Refining a two-helix minibinder against a DsrE family protein

A leucine stands out from a helix on the surface of this target, a DsrE family protein from Hyphomicrobiales, offering a hydrophobic side chain amid polar neighbors. Nearby lie a stretch of helix rich in small residues and a loop bearing a phenylalanine and an aspartate. All the structures and outcomes described here are computed, not measured, and real binding may differ.

The target sequence is: MRRLVGVLAIGLTWLATIGFAHAQDARYGKVKVVYHLNGDGAPDAKGYMQAMRNIRNHIDAVGKGNADVKVVMHGDGLGILKVAKTNLGLQGEVADLKSTHKVQFVVCKNTLTQRKIDPDKDLFDVVGEDVVPSGVAELSYLQTKGYTYIKP

The starting binder, 63 residues long, is: QKKKRKKLRKKFIKRKKRLQKDFQKNLKKQGKSNNEIIKKVYKAYKEVLKNMYEKYLKKLKKQ

Modelled complex:
Amino acid sequence: MRRLVGVLAIGLTWLATIGFAHAQDARYGKVKVVYHLNGDGAPDAKGYMQAMRNIRNHIDAVGKGNADVKVVMHGDGLGILKVAKTNLGLQGEVADLKSTHKVQFVVCKNTLTQRKIDPDKDLFDVVGEDVVPSGVAELSYLQTKGYTYIKP
Amino acid sequence: QKKKRKKLRKKFIKRKKRLQKDFQKNLKKQGKSNNEIIKKVYKAYKEVLKNMYEKYLKKLKKQ
């Protein structure tokens, strides 16, 4: 009887905690967000580090699993993946967002072509599925699919 | 089917090798002076590899 009562009490405590946490987190709900990166991250990649912090803080506030986040890079914004090849701190932030936070980094093909960038050689961890025909068209498209737009 | 699986394996190995090269190059530049950044980056690298392997296995199941 005491062992059954102990198990029941633990179960009720967990249910109450879950219910209370849900009520306090209702402010943001589930979100779809596209971040627009087109800047050069000056000075010294601090702008890129700040953008990565903003994205991480956003996901933390909403809760993991409640945020579908994409980062669309075009123009100077491809610089974040260029710098990440040789900047350990930035490489770690990008890798963590991609893995732990499941952020998709989306690369503009028009920028690759116009600037003669080889993504395999010049950019950190880009695969074919990451490349879209146009960064600005992708930003427009995602907003029609319910992604809110943020320029960090 | 056999050809598609060989292609998937080659893609996985190629991406893994690139990630290792980029990570090791940056570690050499950093030296030993910043253990907290190195620990954080190493953890992120391991998570990237884990996610890549899980996606690879999922694609193999669909073949």

That leucine is the target's Leu88, and both binder helices reach it. The first helix also runs past the target's Lys85, Asp120, Phe124 and Asp125, while the second lies along the target's Gly92, Ala95, Asp96 and Ser99. Every change below is made in the binder, and each mutant is compared with the template, meaning the best design so far. The starting binder is the first template.

The predicted effect of Asp22→Glu on binding is strongly detrimental. In the template, Asp22 on the first helix forms a salt bridge with the target's Lys85 and rests against its Phe124. The mutant cannot be placed on the target with confidence, so its contacts are unknown. Glutamate keeps the charge but adds a methylene, which suggests that the reach of this side chain matters. Asp22 stays.

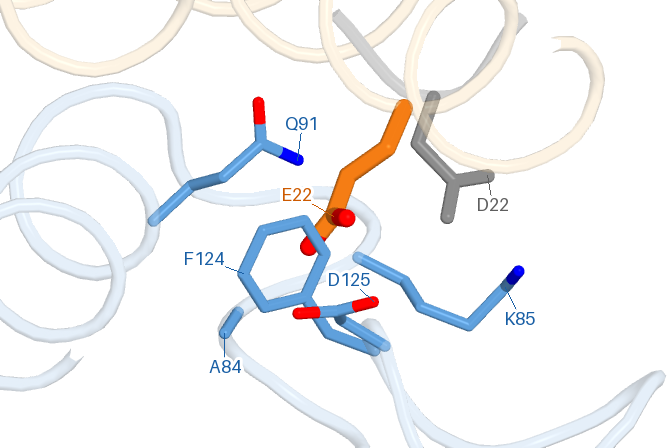
Asp22→Glu, overlaid on the template's pose near the target's Lys85 and Phe124, with the old side chain in gray, the new one in orange and target residues in blue. In every panel, a dashed line is a polar contact in that particular model; only those that persist from model to model count as bonds in the text.

Against the template, the Val41→Ile mutant loses heavily on predicted affinity. Val41, on the second helix, fits against the target's Leu88 and Gly92, whereas the mutant has no reliable binding mode. Glycine lets a partner helix come very close, and there may be no room here for one more carbon. The valine is kept.

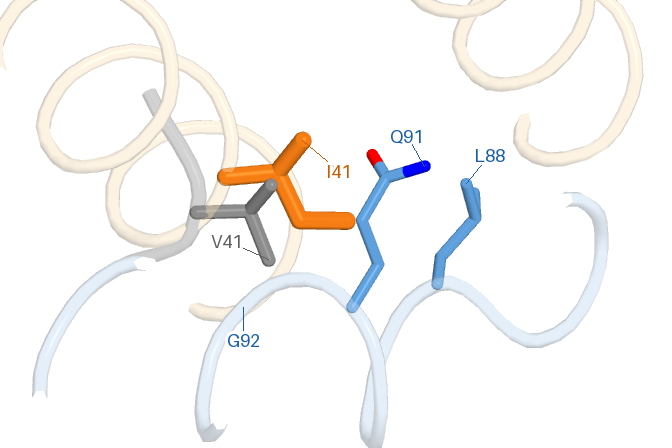
Val41→Ile beside the target's Leu88, Gln91 and Gly92.

The Lys40→Gly mutant is expected to bind less tightly than the template. Lys40, on the second helix, pairs with the target's Glu93, although it also lies near the like charge of the target's Arg56. Glycine makes no lasting contact, and a new hydrogen bond from binder Asn51 to target Lys102 does not make up the difference. Both the lost salt bridge and glycine's poor helix propensity could contribute. The change is dropped.

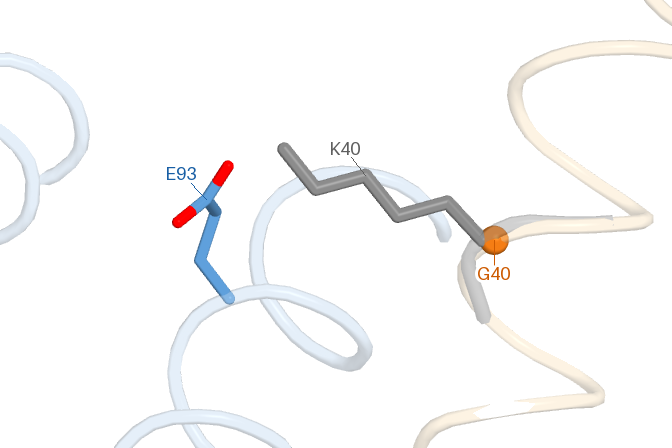
Lys40→Gly and the target's Glu93.

Together, Arg15→Phe and Gln30→Asn have a severely detrimental effect on modelled binding. Both sit on the first helix. Arg15 forms a salt bridge with the target's Asp125 and leans on its Val127, close to the positive charge of its Lys98, while Gln30 touches the target's Leu88. No trustworthy complex emerges for the mutant. Phenylalanine cannot replace an ion pair, but this mutant alone cannot tell us which change is responsible. Neither is adopted.

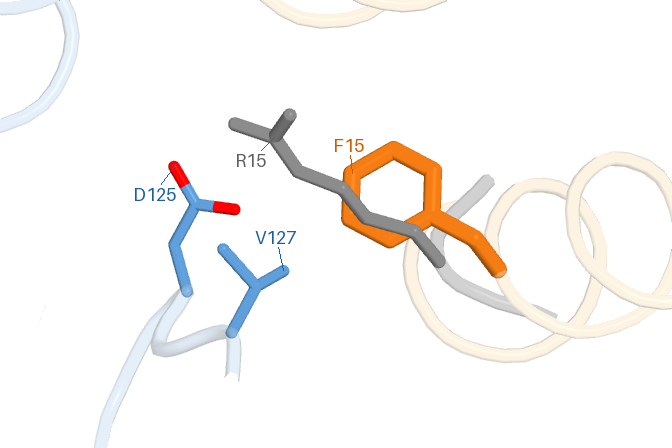
Arg15→Phe next to the target's Asp125 and Val127.

The Ile38→Met mutant falls far behind the template on predicted affinity. Ile38, on the second helix, only grazes the target's Leu88, yet with methionine the binder's placement becomes uncertain. So slight a contact does not explain so large a loss. Isoleucine remains.

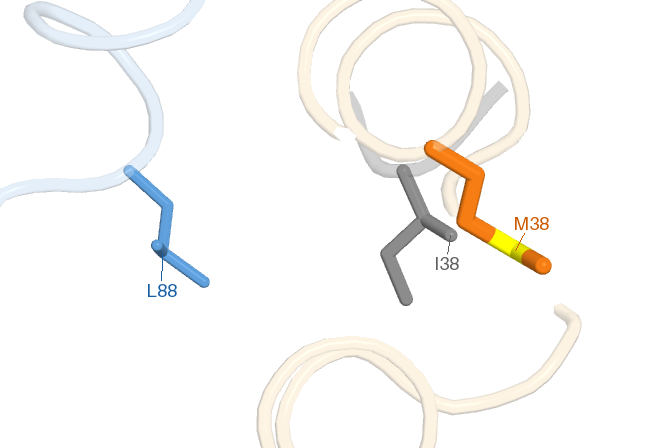
Ile38→Met near the target's Leu88.

The complex with the Lys29→Leu mutant is predicted to be tighter than with the template. Lys29, on the first helix, hardly reaches the target's Thr86, but leucine settles against it. Binder Asn26, about a turn away, already hydrogen-bonds to the backbone of the target's Ala84 and Lys85, and now bonds to the backbone of Asn87 and Leu88 as well. Leucine plausibly suits the threonine's methyl group and helps seat this part of the helix. This mutant becomes the template.

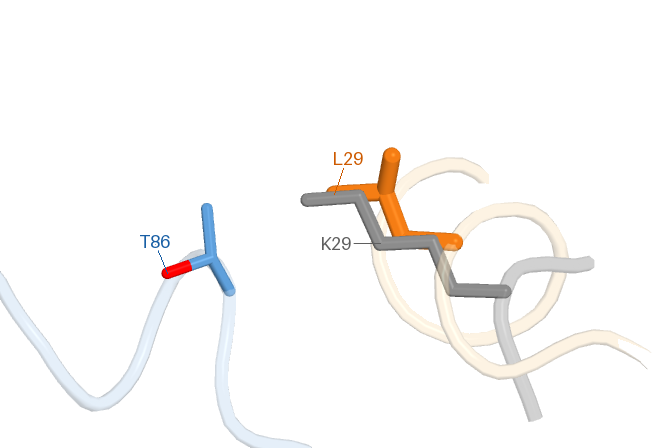
Lys29→Leu beside the target's Thr86.

On the new template, the computed effect of Val41→Ile is again strongly unfavorable. Valine's contacts with the target's Leu88 and Gly92 give way to a complex that cannot be modelled with confidence. Seeing the same result in two backgrounds strengthens the inference that space is tight here. Val41 is retained.

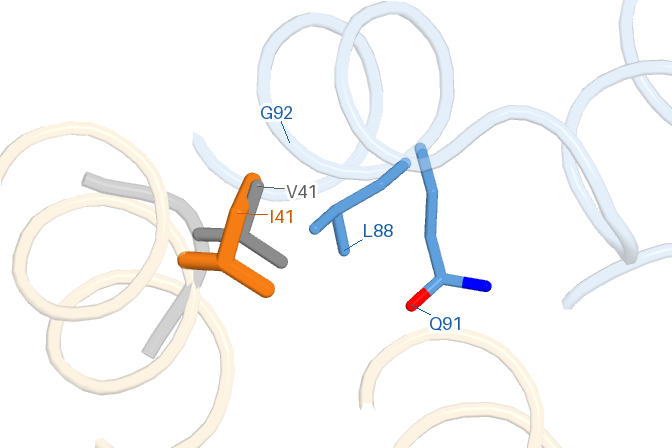
Val41→Ile with the target's Leu88, Gln91 and Gly92.

The mutant carrying Asn26→Leu and Glu47→Leu loses by a wide margin on predicted affinity. Leu26 still touches the target's Thr86 and Leu88, but its side chain cannot make asparagine's hydrogen bonds to the target backbone. On the second helix, Glu47 rested on the target's Ser99, while Leu47 also reaches Ala95 and Asp96 and makes a backbone hydrogen bond to Ser99.

The whole binder shifts as well. Its Lys14 loses a salt bridge to the target's Asp120, its Arg18 trades a hydrogen bond to the backbone of target Val126 for one to that of Asp120, and its Val48 replaces its Leu19 against the target's Phe124. Losing the Asn26 bonds is a plausible cause, though the two changes are not separated. New contacts in one place need not mean a better interface, and both changes are discarded.

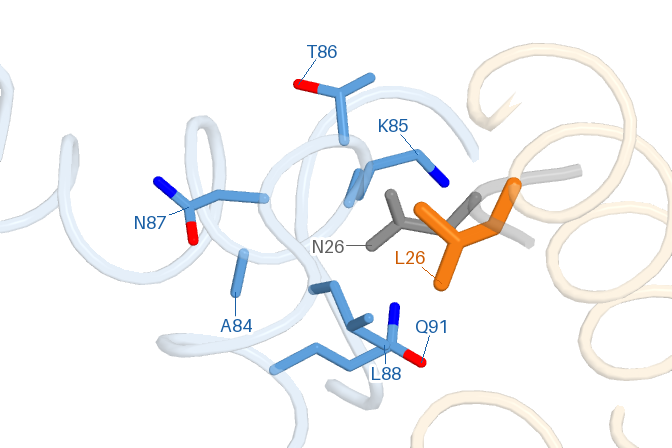
Asn26→Leu against the target's Ala84, Lys85, Thr86, Asn87 and Leu88.

With Asn26→Asp and Lys40→Ile, the binder is expected to hold the target far less tightly than the template does. The first change alters the amide that bonds to the target backbone, and the second removes the charge that pairs with the target's Glu93. The mutant finds no dependable position, and either change could be at fault. The template stands.

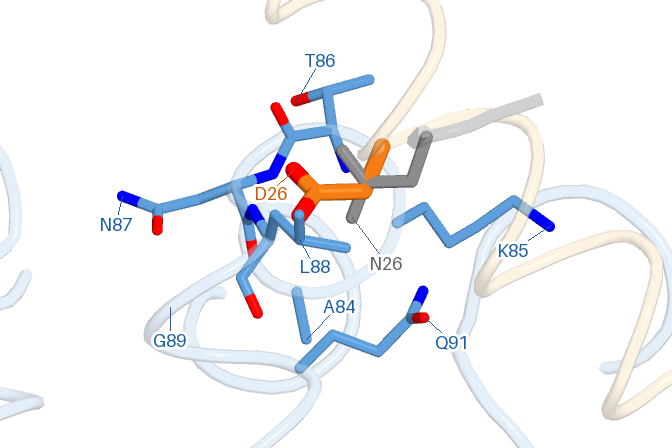
Asn26→Asp, overlaid on the template's pose along the target's Ala84 to Gly89.

The effect of Arg15→Asn on predicted binding is sharply negative. Arginine's salt bridge to the target's Asp125 and contact with its Val127 give way to an unresolved complex. Asparagine is polar, but it is short and uncharged, so it probably supplies neither interaction. Removing the like charge near the target's Lys98 is apparently no compensation. Arg15 stays.

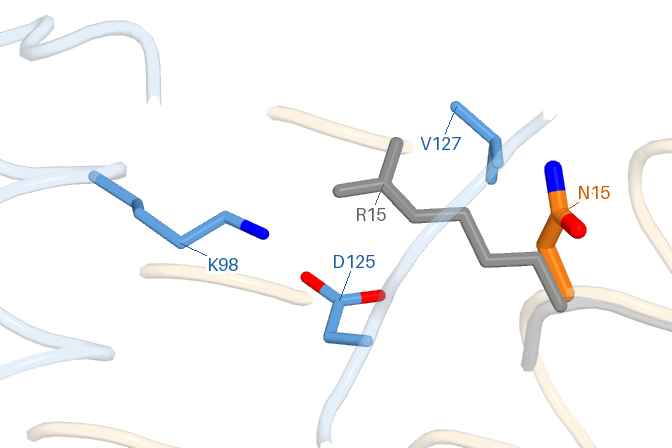
Arg15→Asn, overlaid on the template's pose near the target's Lys98, Asp125 and Val127.

Against the template, the mutant with Arg15→Lys and Asn51→Arg loses badly on computed affinity. Asn51, on the second helix, lies against the target's Ser99 and hydrogen-bonds to its backbone. The mutant yields no credible arrangement. Lysine keeps the charge at position 15 but lacks arginine's broad guanidinium group, while Arg51 brings bulk and positive charge toward the target's Lys98 and Lys102. Either could do the damage, and neither is carried forward.

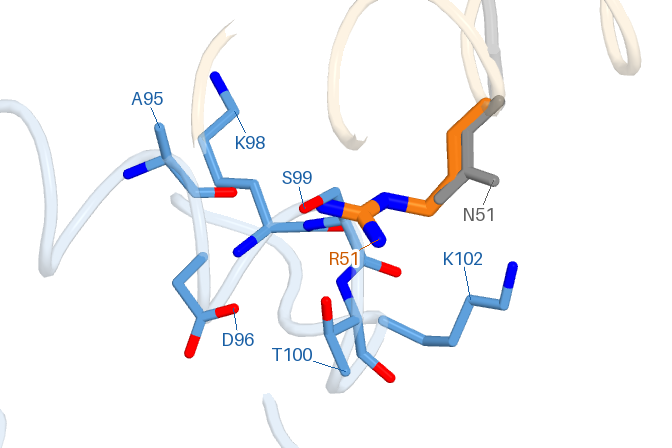
Asn51→Arg, overlaid on the template's pose near the target's Lys98, Ser99, Thr100 and Lys102.

The Arg15→Val mutant is predicted to bind much less tightly than the template, and its position on the target is uncertain. Valine is hydrophobic, like the target's Val127 that arginine leans on, but it has no charge to offer the target's Asp125. As with asparagine, the result suggests a need for a long, positive side chain. The arginine is kept.

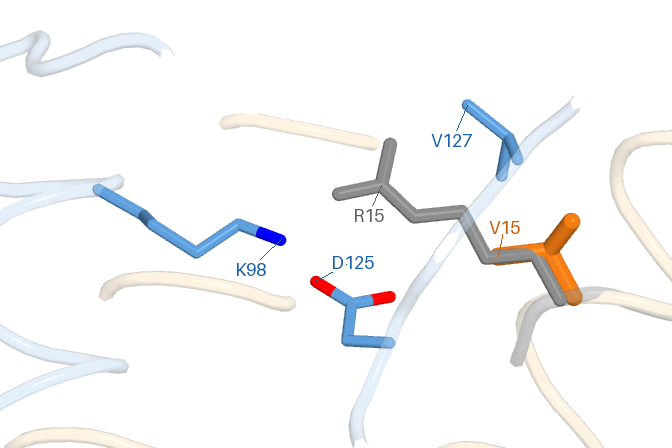
Arg15→Val, overlaid on the template's pose near the target's Lys98, Asp125 and Val127.

The modelled effect of Phe23→Lys is a large loss of binding. Phe23, on the first helix, only brushes the target's Gln91, and no convincing complex forms with lysine. That contact does not account for the result, though the ring may help hold the binder's own helices together. Phe23 remains.

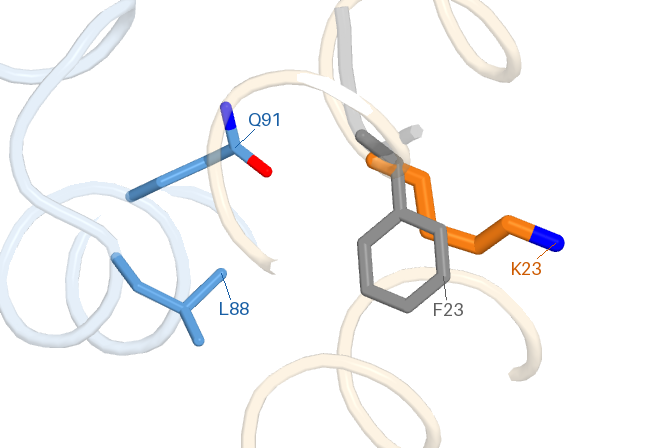
Phe23→Lys near the target's Leu88 and Gln91.

Taken alone, Asn26→Asp loses heavily to the template on predicted affinity. Asparagine bonds to the backbone of the target's Ala84, Lys85, Asn87 and Leu88, whereas the aspartate mutant has no reliable placement. The two side chains are nearly the same shape, but asparagine can donate hydrogen bonds to backbone carbonyls and charged aspartate cannot. A need for a donor would also fit the Leu26 mutant. Asn26 is retained.

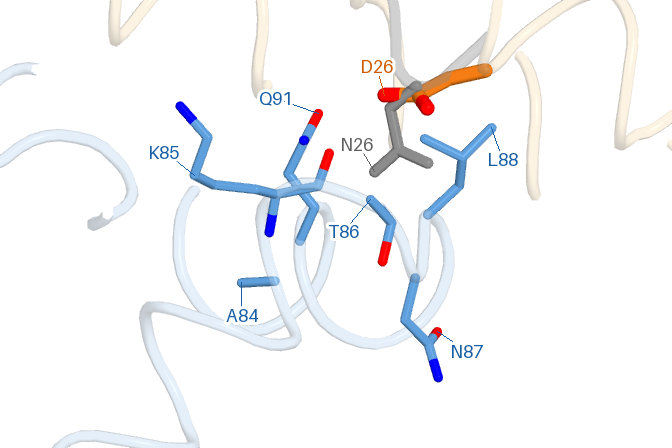
Asn26→Asp beside the target's Ala84 to Leu88 and Gln91.

The complex with the Val48→Leu mutant is computed to be tighter than with the template. On the second helix, leucine touches the same target residues as valine did, Ala95 and Ser99. Elsewhere, binder Glu47 gains contact with target Thr100, while binder Gln30 loses a hydrogen bond to the backbone of target Thr86 and binder Ile37 draws away from target Leu88. These exchanges do not clearly explain the gain, but leucine may fill the space better and generally favors a helix more than valine does. This mutant becomes the template.

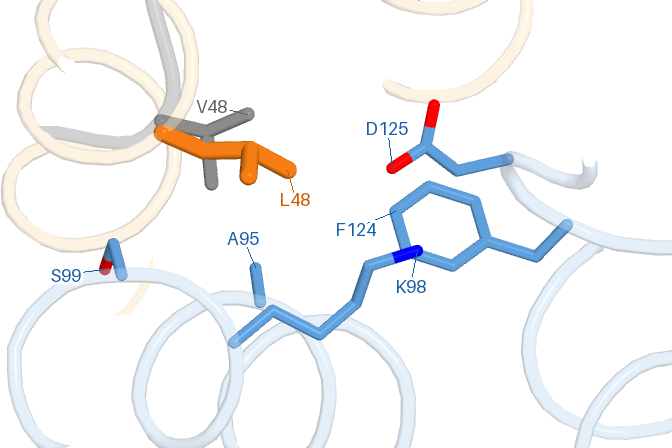
Val48→Leu with the target's Ala95, Lys98, Ser99 and Phe124.

The combined effect of Asn26→Asp and Leu48→Phe on predicted binding is strongly detrimental. With no dependable complex, neither the backbone bonds at position 26 nor the packing of position 48 on the target's Ala95 and Ser99 can be traced. Asp26 was already very costly alone, so we learn little about phenylalanine. Both changes are dropped.

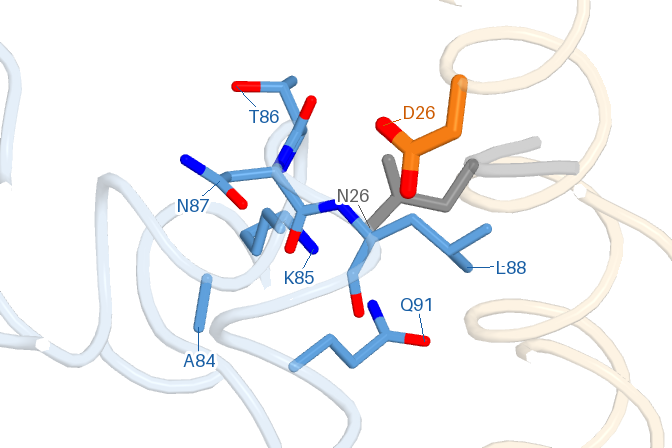
Asn26→Asp, overlaid on the template's pose near the target's Ala84 to Leu88.

Against the template, the mutant with Gln30→Asn and Asn51→Ser wins on predicted affinity. Asn30 keeps glutamine's contact with the target's Leu88 and adds a hydrogen bond to the backbone of Thr86. Ser51 still rests on the target's Ser99 but gives up the backbone bond there, and binder Leu19 loses touch with target Asp125. Shorter polar side chains may fit these spots better, though the credit cannot be divided. Since Asn30 is tolerated here, Phe15 looks the likelier cause of the earlier loss when those two were paired. Both changes enter the template.

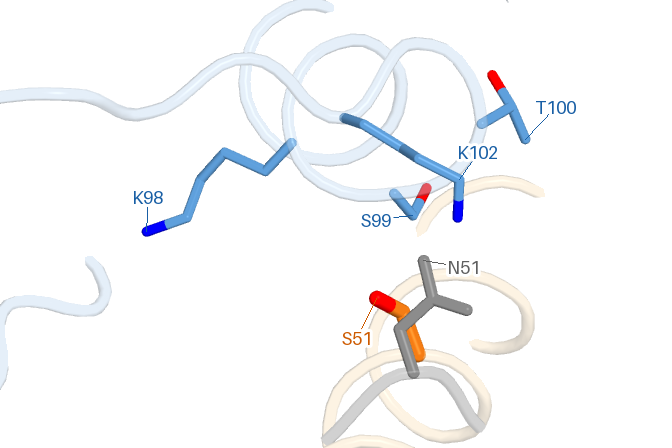
Asn51→Ser near the target's Lys98, Ser99, Thr100 and Lys102.

The Ile37→Leu mutant is expected to bind about as tightly as the template. Ile37, on the second helix, now only skims the target's Leu88 and Gly89, while leucine packs against Leu88. The closer contact brings no clear benefit, so Ile37 stays.

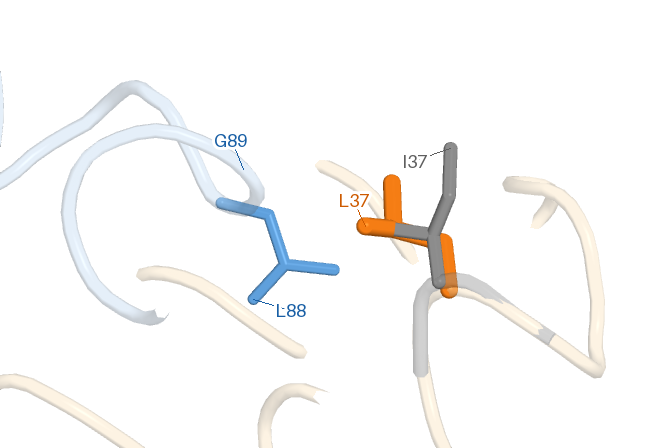
Ile37→Leu beside the target's Leu88 and Gly89.

The best design overall carries Lys29→Leu, Gln30→Asn, Val48→Leu and Asn51→Ser. It is predicted to bind far better than the starting binder, and its interface is modelled with confidence.

Its sequence is: QKKKRKKLRKKFIKRKKRLQKDFQKNLKLNGKSNNEIIKKVYKAYKELLKSMYEKYLKKLKKQ

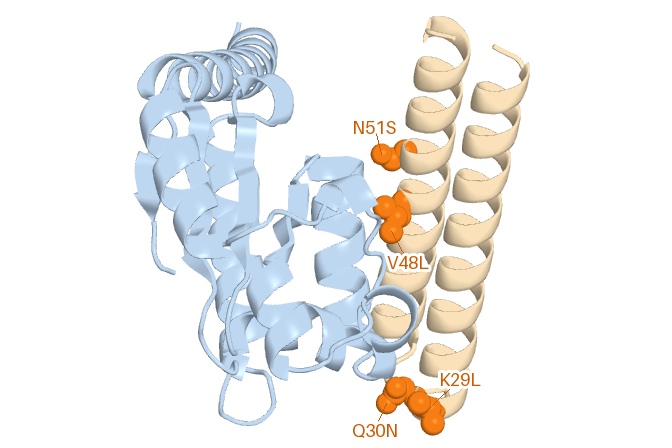
The final complex, with the target in pale blue, the binder in pale orange and the side chains that differ from the start as orange spheres.

Around the target's Ala84 to Leu88, the predictions favor a binder that satisfies the exposed backbone, with asparagine at position 26, supported by leucine at 29 against Thr86. They also favor a long, positive arginine at binder position 15 for the target's Asp125, and a short aspartate at 22 for its Lys85. Binder Lys14, Arg18 and Lys59 add salt bridges to the target's Asp120 and Glu129, though these positions are untested. Along the target's helix, the preferred binder residues are a compact valine at 41 over Leu88 and Gly92 and a leucine at 48 over Ala95 and Ser99. Asn30 and Ser51 are favored as a pair, and position 37 accepts isoleucine or leucine.

The predictions argue against removing the hydrogen bond donor at binder position 26, putting a short neutral residue at 15, enlarging 22 or 41 by even one carbon, and placing glycine at 40. They also favor leaving the binder's Phe23 and Ile38 in place, little as these touch the target.